User: The target is an EthD domain-containing protein from Roseobacteraceae.

Target sequence: MLVRMAIFRGELPPENTADFTAHLETRMLPLIRDFPQITSVDALLPRGSDPSLADVQLILDMRYLDEDAMNAALASPQRAQNGEETKTLLALMQNPTVEHIVLRR

Starting nanobody, numbered sequentially along the chain: QVQLVESGGGLVQSGDSLRLSCTASGRLFSLMYLGWYRQAPGKRRELVADITVDGRIKYADSVKGRFTISRDNTKDTVYLQMNSLKPEDTAVYYCNAFNSSSDDMYWGKGTQVTVSS

Computed backbone of the complex, before any changes:
């Protein structure tokens, strides 16, 4: 089992928080759930952190059976469509970065 | 790295047209989503127009039929043609580029558009 985490860092202005959450829940997560060969996706919202991680606003925890499944999802038209939704989400943040880590269970 | 420079802003009258340009430097410009956002004083930054790598376009409802986004990958440039300008279009206009493969987002410094009645 592989886990690909997308770690969204930056500032989320309070006036954008409702739009950020709504876009994530109604647009992005449904599309990611339709990625070919994805096992699951969870949106993890921080409830606290060490100070060096205080700008983490969201972690997407995406799970795949193996590397072939992950690569198929990443190459899919559905992943390409998600680019537009990711762009919309990041535009609600200031100084956004997205970092990825792949983990093995 | 991608650097974005906007130009073409200014003061115009209601009903006038204006063309914004944004020049990007970068090795992957042709692989990027490009767009224009705007921010009026006291307002949130809002999407004006997007164009995808494969040329699909989206507009804010408030500008549909009046504004046209286009891209010229040979010149590393994205354009916004703004016709029938209204005082409500007064804002700082920002160029935006997004690489969906790396999730890197870039913003220009903005160009002021002021529409007087």
């Amino acid at each position: 089992m592989l886990v690909r985490m997308a770690i969204f860092r930056g500032e989320l202005p309070p006036e954008n928080t409702a739009d950020f959450t709504a876009h994530l829940e109604t647009r992005m997560l449904p599309l990611i759930r339709d990625f070919p060969q994805i096992t699951s996706v969870d949106a993890l919202l921080p409830r606290g952190s060490d100070p060096s991680l205080a700008d983490v606003q969201l972690i997407l925890d995406m799970r795949y059976l193996d590397e072939d499944a992950m690569n198929a999802a990443l190459a899919s038209p559905q992943r390409a469509q998600n680019g537009e939704e990711t762009k919309t989400l990041l535009a609600l943040m200031q100084n956004p970065t997205v970092e990825h880590i792949v983990l093995r269970r | 790295q991608v650097q974005l420079v906007e130009s073409g802003g200014g003061l115009v009258q209601s009903g006038d047209s204006l063309r914004l340009s944004c020049t990007a430097s970068g090795r992957l410009f042709s692989l990027m989503y490009l767009g224009w956002y705007r921010q009026a004083p006291g307002k949130r930054r809002e999407l004006v127009a997007d164009i995808t790598v494969d040329g699909r376009i989206k507009y804010a409802d408030s500008v549909k039929g009046r504004f046209t986004i286009s891209r010229d990958n040979t010149k590393d440039t994205v354009y916004l043609q703004m016709n029938s300008l209204k005082p409500e279009d007064t804002a700082v206009y920002y160029c935006n580029a997004f690489n969906s493969s790396s999730d890197d987002m870039y913003w220009g410094k903005g160009t002021q558009v002021t529409v007087s009645s």

All structures and outcomes here are computed predictions, not laboratory measurements.

The first mutant is p.Met105Leu, in the binder's CDR3, where methionine lies against the target's Lys87 and Leu90. How does it fare?

Reply: It is far less likely to bind, by the model, and has no reliable placement on the target. Leucine is also hydrophobic, but its branched shape may fit poorly where the flexible methionine lies.

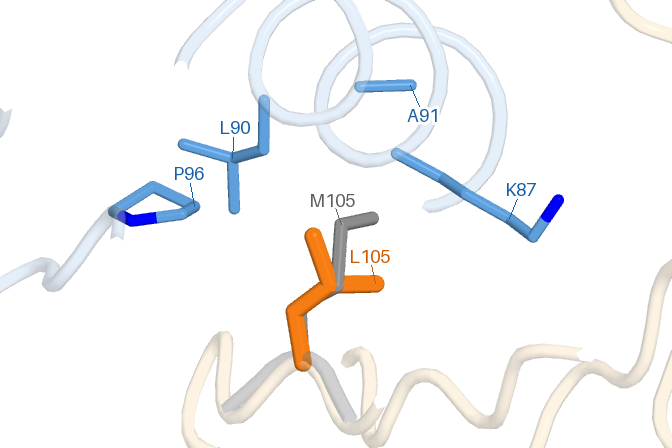
The p.Met105Leu mutant overlaid on the earlier pose near target Lys87 and Leu90, with the old side chain gray, the new one orange and target residues blue. Here and below, any dashes link polar atoms that lie close in one sampled model; a bond that most other predictions lack is treated as absent in the text.

User: What about p.Ser100Asn in CDR3? The serine's backbone hydrogen-bonds to target Arg79.

Reply: This is a predicted gain, and it becomes the working design. Asparagine keeps the backbone bond, adds hydrogen bonds to Arg79 and the backbone of target Ala80, and touches Gly83. Binder Asp103 gains a salt bridge to Arg79, while binder Thr52 and Asn96 lose their contacts with target Glu84 and Lys87, respectively. The longer amide probably reaches partners that serine cannot.

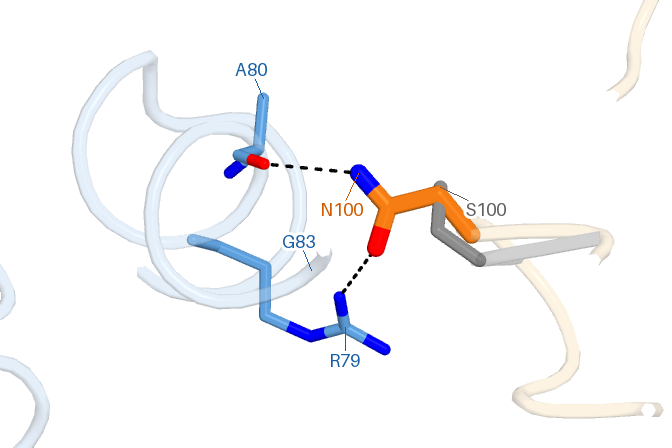
The p.Ser100Asn substitution beside target Arg79, Ala80 and Gly83.

User: Next is p.Asp50Tyr in CDR2, where aspartate forms a salt bridge with target Lys87.

Reply: The predicted loss is large, and the complex is too uncertain to read contacts from. Tyrosine removes the charge facing Lys87 and adds bulk, either of which could be responsible.

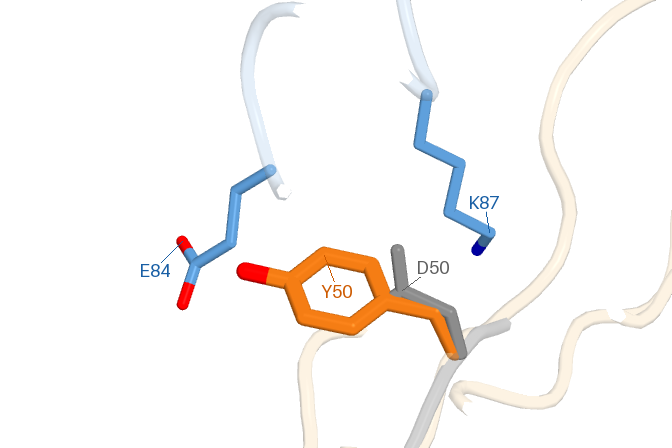
The p.Asp50Tyr mutant overlaid on the earlier pose near target Glu84 and Lys87.

User: In CDR1, the tyrosine rests against target Glu84 and Lys87. What does p.Tyr33Trp do?

Reply: It makes a better predicted binder and joins Asn100 in the working design. Tryptophan stays against Glu84 and trades Lys87 for Gly83. Glycine has no side chain, so it leaves a flat patch of helix that a broad ring may cover well.

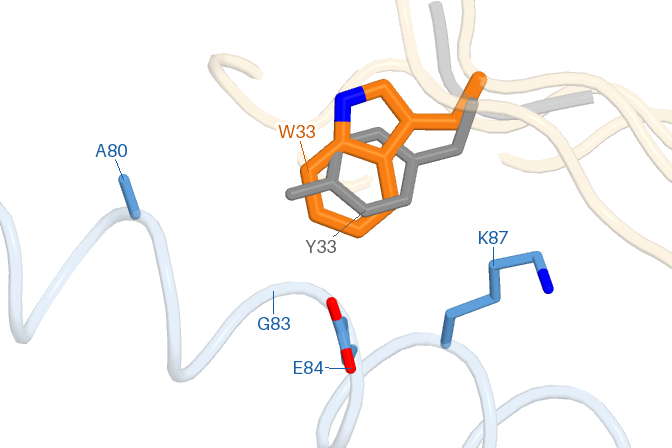
The p.Tyr33Trp substitution beside target Gly83, Glu84 and Lys87.

User: And p.Phe98Val? This CDR3 ring contacts target Gly83, Thr86, Lys87 and Leu90.

Reply: The mutant is much less likely to bind, by the model, which finds no dependable pose. Valine is probably too short to span the helical turns that phenylalanine covers.

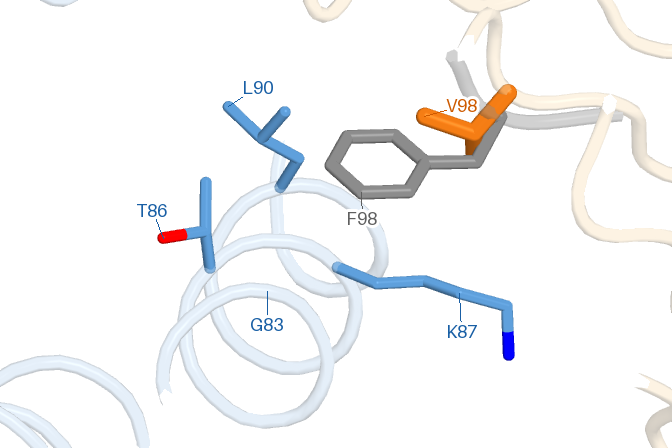
The p.Phe98Val mutant overlaid on the earlier pose near target Gly83, Thr86, Lys87 and Leu90.

User: Now p.Asp103Tyr, in CDR3. The aspartate forms a salt bridge with target Arg79, touches Thr86, Val98 and His100, and hydrogen-bonds to that histidine.

Reply: That gives a far poorer predicted binder. Tyrosine hydrogen-bonds to Arg79 and lies against it, Thr86 and Val98, but the salt bridge and His100 contacts disappear. Binder Tyr37 loses its hydrogen bond to target Lys87, and binder Phe98 leaves Gly83 and Thr86. The ring seems to disturb its neighbors as well as removing a useful charge.

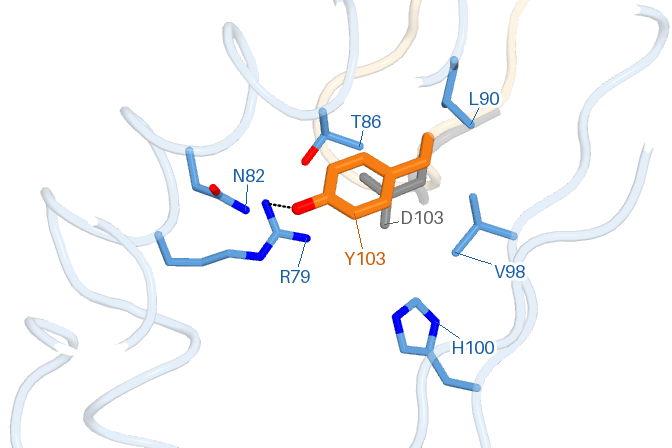
The p.Asp103Tyr substitution among target Arg79, Thr86, Val98 and His100.

User: What happens with p.Trp33Ile + p.Asn100Ala? The tryptophan covers target Gly83 and Glu84, and the asparagine hydrogen-bonds to Arg79 and Ala80.

Reply: Together they bring a predicted loss. Isoleucine touches Glu84 and Lys87, while alanine touches Gly83 and keeps only the backbone bond to Arg79. A salt bridge between binder Lys58 and target Glu84 also goes. Both reduced coverage and lost hydrogen bonds may matter, but this pair cannot separate them.

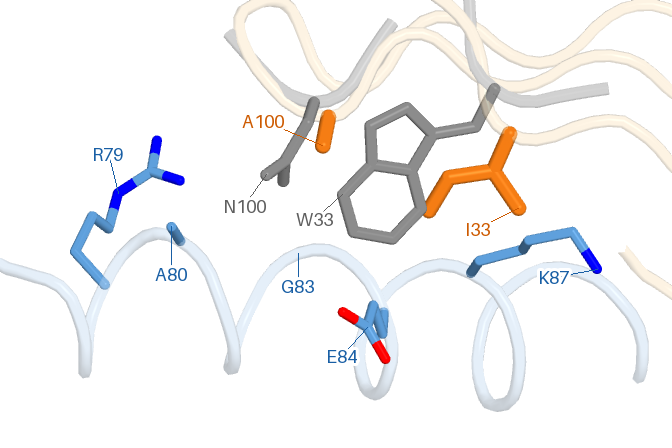
The p.Trp33Ile + p.Asn100Ala substitutions near target Arg79, Gly83, Glu84 and Lys87.

User: How about p.Asn100Phe, replacing that same partner of target Arg79 and Ala80?

Reply: The result is a large predicted loss, with no trustworthy binding arrangement. Phenylalanine cannot make the amide's hydrogen bonds, and it may be too bulky so close to the helix.

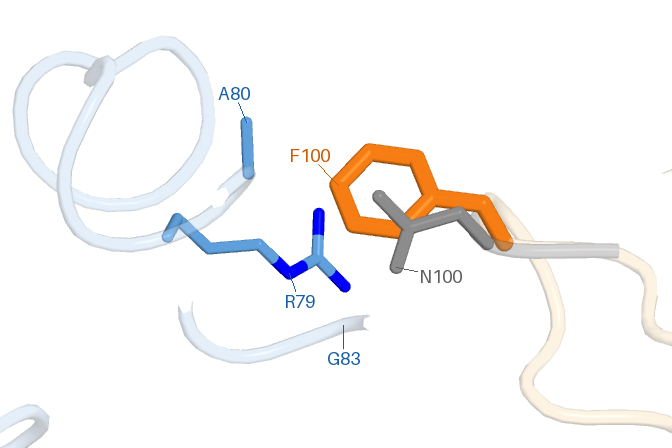
The p.Asn100Phe substitution near target Arg79, Ala80 and Gly83.

User: Then p.Asp103Lys, where the aspartate pairs with target Arg79 and His100 and touches Thr86 and Val98?

Reply: It is less likely to bind, by the model. Lysine still touches Val98 but puts a positive charge near Arg79. Binder Asn100 loses its bonds to that arginine, and binder Tyr37 its bond to Lys87. Repulsion in place of attraction is the likely cause.

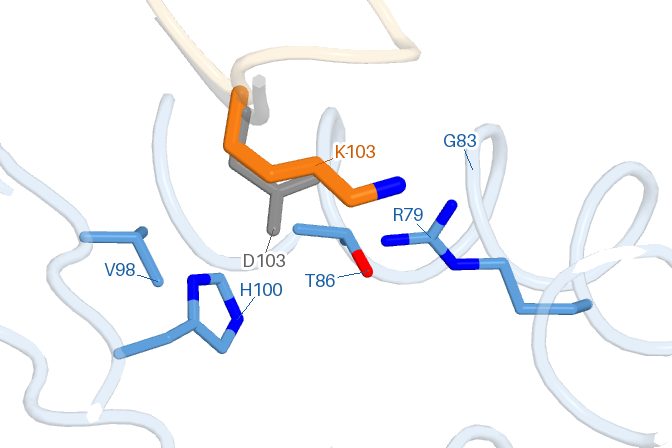
The p.Asp103Lys substitution near target Arg79, Val98 and His100.

User: Consider p.Asp50Trp + p.Phe98Trp. The aspartate pairs with target Lys87, and the phenylalanine lies along Gly83, Thr86, Lys87 and Leu90.

Reply: This mutant is a much poorer predicted binder, and its position on the target is unresolved. Losing the charge or crowding Lys87 with large rings could explain it. Since replacing Asp50 alone with tyrosine also gives a large predicted loss, this says little about tryptophan at binder position 98.

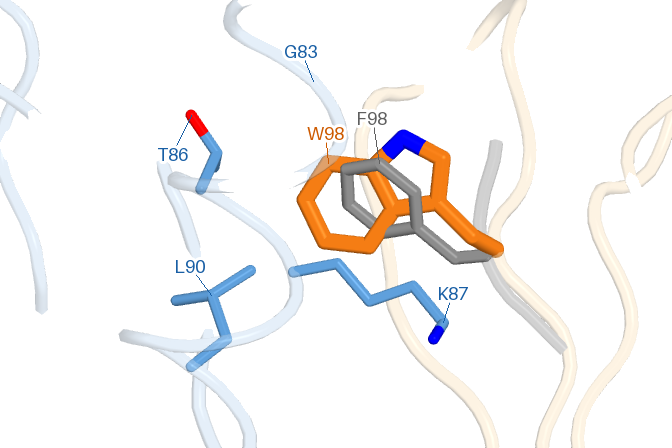
The p.Phe98Trp substitution of the double mutant, overlaid on the earlier pose near target Gly83, Thr86, Lys87 and Leu90.

User: What of p.Ser102Asn? This CDR3 serine only grazes target Val98 and His100.

Reply: Predicted binding is essentially unchanged, so the working design keeps serine. Asparagine makes the same glancing contact, and binder Arg44 loses a hydrogen bond to the backbone of target Glu15 at no evident cost. Position 102 seems too peripheral for this swap to matter.

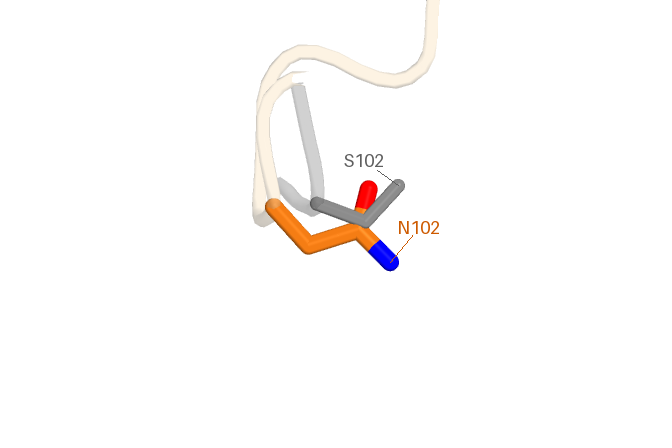
The p.Ser102Asn substitution, with no target residue close enough to be drawn.

User: Next, p.Phe98Leu + p.Asp103Glu. The ring spans target Gly83, Thr86, Lys87 and Leu90, while the aspartate's polar partners are Arg79 and His100.

Reply: A large predicted loss follows, without a credible pose. Both substitutions look conservative, but leucine lacks the flat ring and glutamate reaches farther. The earlier valine result makes leucine a suspect, though neither change is isolated here.

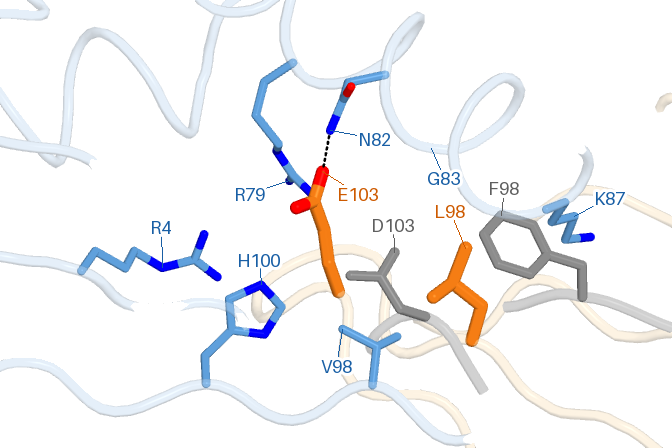
The p.Phe98Leu + p.Asp103Glu substitutions near target Arg79, Gly83, Lys87 and His100.

User: And p.Arg56Lys + p.Ser102Gly? The CDR2 arginine forms a salt bridge with target Glu84, and the serine just brushes Val98 and His100.

Reply: By the model, this pair is far less likely to bind, and its docking is uncertain. Lysine keeps the charge but lacks arginine's broad hydrogen-bonding head, while glycine may loosen CDR3. Either could be the cause.

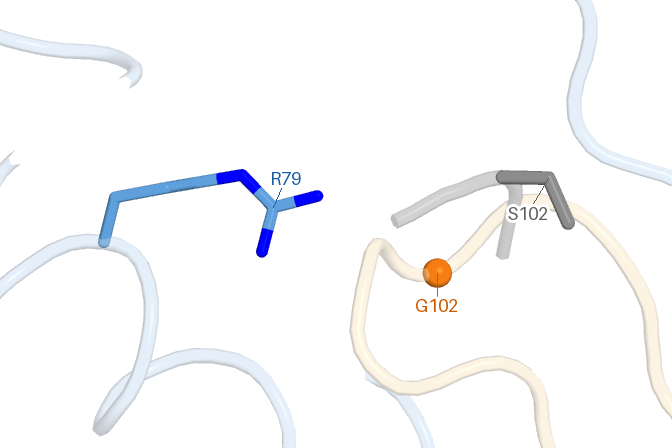
The p.Ser102Gly substitution of the double mutant, overlaid on the earlier pose near target Arg79.

User: What does p.Trp33Val do to the ring's contact with target Gly83 and Glu84?

Reply: It yields a poorer predicted binder. Valine touches only Lys87. Binder Asn100 picks up Gly83 but loses a hydrogen bond to Arg79, and the bonds from binder Lys58 to Glu84 and binder Asp103 to His100 vanish. This suggests that the large ring also helps hold surrounding contacts in place.

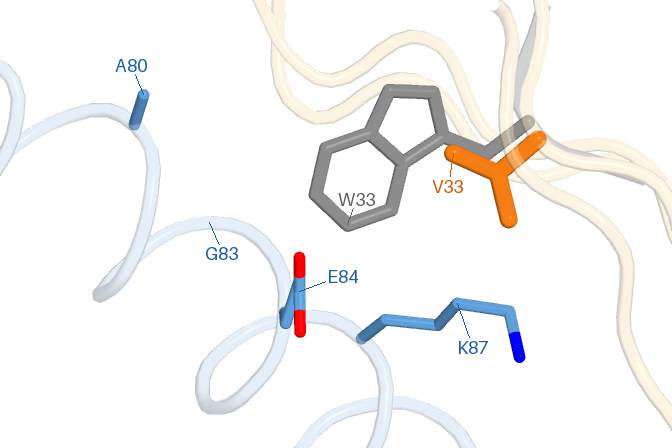
The p.Trp33Val substitution near target Gly83, Glu84 and Lys87.

User: Now p.Thr52Phe + p.Asp103Glu. The CDR2 threonine has no consistent target contact, and the aspartate engages target Arg79, Thr86, Val98 and His100.

Reply: The mutant is more likely to bind, by the model, and both substitutions enter the working design. Phe52 settles against target Glu84. Glu103 keeps the Arg79 salt bridge, His100 hydrogen bond and Val98 contact, though it leaves Thr86, and binder Phe98 no longer touches Leu90. Added packing with the charge preserved is a plausible explanation, but neither substitution can be credited alone. Glutamate is tolerated here, which strengthens the suspicion of leucine in the earlier pair.

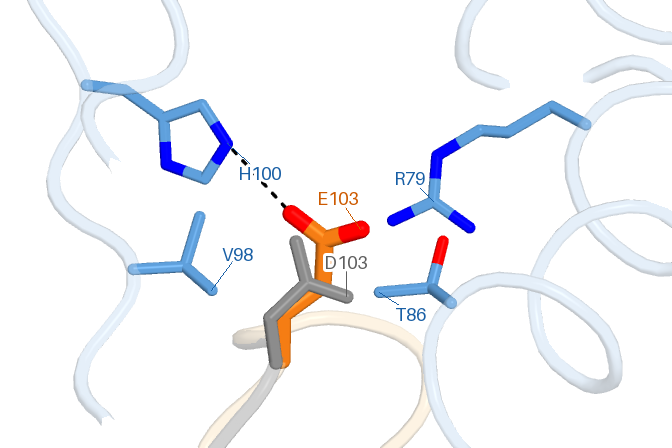
The p.Asp103Glu substitution of the double mutant, beside target Arg79, Val98 and His100.

User: What about p.Phe98Lys? The ring now rests on target Gly83, Thr86 and Lys87.

Reply: That is a large predicted loss, leaving no well-defined complex. As with valine, the aromatic surface is gone, and the new positive charge may also repel Lys87.

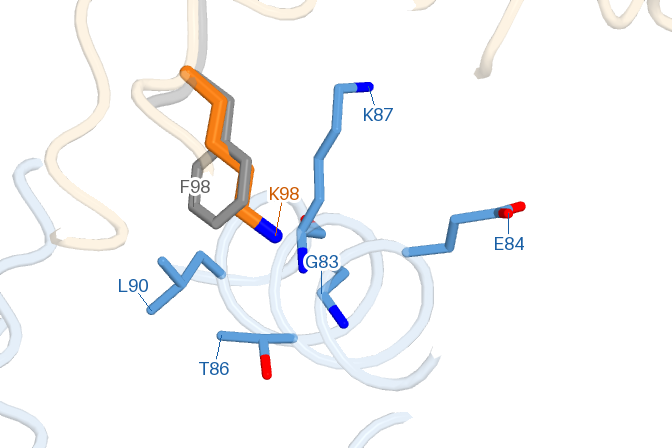
The p.Phe98Lys mutant overlaid on the earlier pose near target Gly83, Thr86 and Lys87.

User: Next is p.Ser101Tyr + p.Glu103Met, both in CDR3. The serine hardly reaches target Arg79, while the glutamate bonds to Arg79 and His100 and touches Val98.

Reply: The combination is a poorer predicted binder. Tyrosine remains at the margin of Arg79. Methionine lies against Thr86 and Val98 but makes neither the salt bridge nor the hydrogen bond. Their loss is the likelier cause, although tyrosine may contribute.

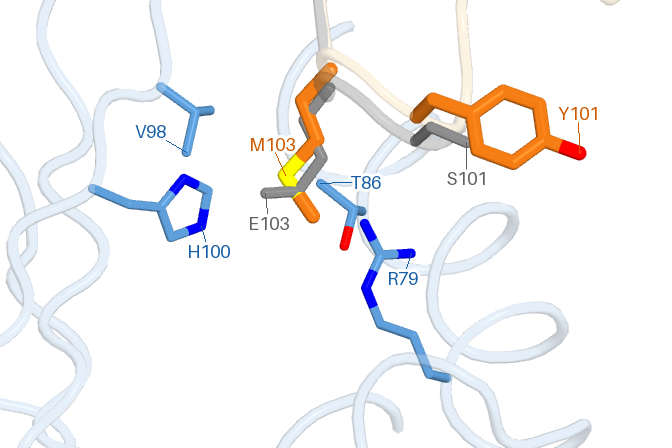
The p.Ser101Tyr + p.Glu103Met substitutions near target Arg79, Thr86, Val98 and His100.

User: And p.Glu103Arg, replacing that same partner of target Arg79, Val98 and His100?

Reply: It comes out as a predicted loss. Arginine touches Arg79, Thr86 and Val98 and hydrogen-bonds to the backbone of Arg79, but it brings like charges together. Binder Ser101 gains a backbone bond to Arg79, while binder Asn100 loses its bonds there. As with lysine, the new contacts apparently cannot offset the charge reversal.

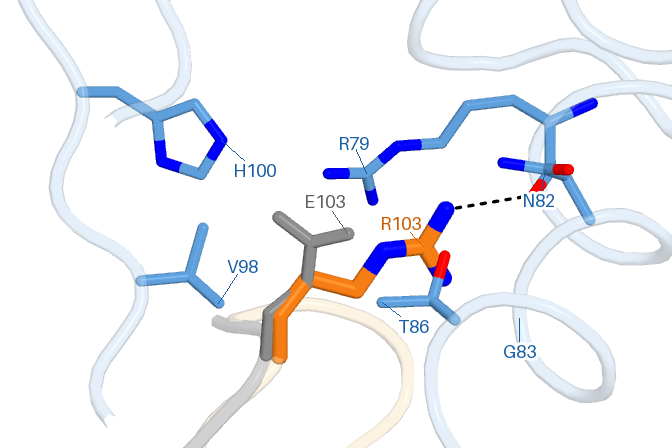
The p.Glu103Arg substitution among target Arg79, Thr86, Val98 and His100.

User: Which design is best overall?

Reply: The working design carrying p.Tyr33Trp + p.Thr52Phe + p.Ser100Asn + p.Asp103Glu. It is a far better predicted binder than the start, with a confidently modelled interface.

Final sequence: QVQLVESGGGLVQSGDSLRLSCTASGRLFSLMWLGWYRQAPGKRRELVADIFVDGRIKYADSVKGRFTISRDNTKDTVYLQMNSLKPEDTAVYYCNAFNNSSEDMYWGKGTQVTVSS

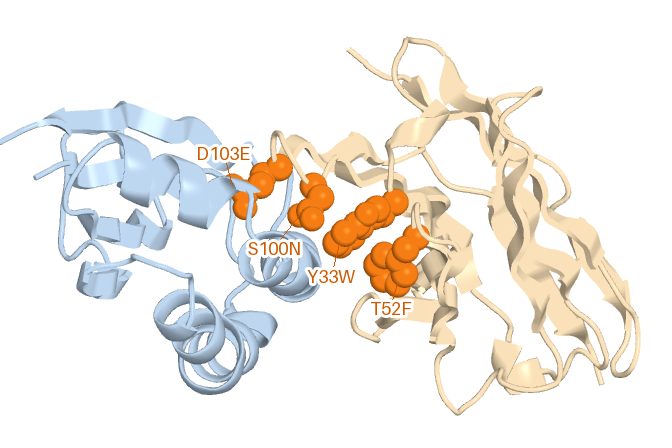
The whole final complex, with the target pale blue, the binder pale orange and side chains that differ from the start as orange spheres.

User: What does this target want from a binder?

Reply: The predictions favor aromatic cover over the target's helical face from Arg79 to Ala91, with complementary charges around it. On the binder, that means tryptophan at 33 over Gly83 and Glu84, phenylalanine at 98 along Gly83, Thr86 and Lys87, and methionine at 105 against Lys87 and Leu90. Phenylalanine at 52 fits too, though its own contribution is unknown.

Target Arg79 is best served by asparagine at binder position 100 and an acid at 103, which also reaches target His100. Target Lys87 pairs with binder Asp50, and target Glu84 with binder Arg56 and Lys58. The framework adds contacts that no mutant tests directly: Tyr37 with target Lys87 and Ala91, Trp107 with Ala91, Arg45 with the backbone of Ala91 and Met93, and Arg44 with Glu15 and Asp19.

The predictions argue against a positive charge at binder position 103, bulky rings at 50, 100 or 103, and small aliphatic residues at 33 or 98. They also favor caution with conservative swaps, since even leucine for methionine at 105 brings a large predicted loss.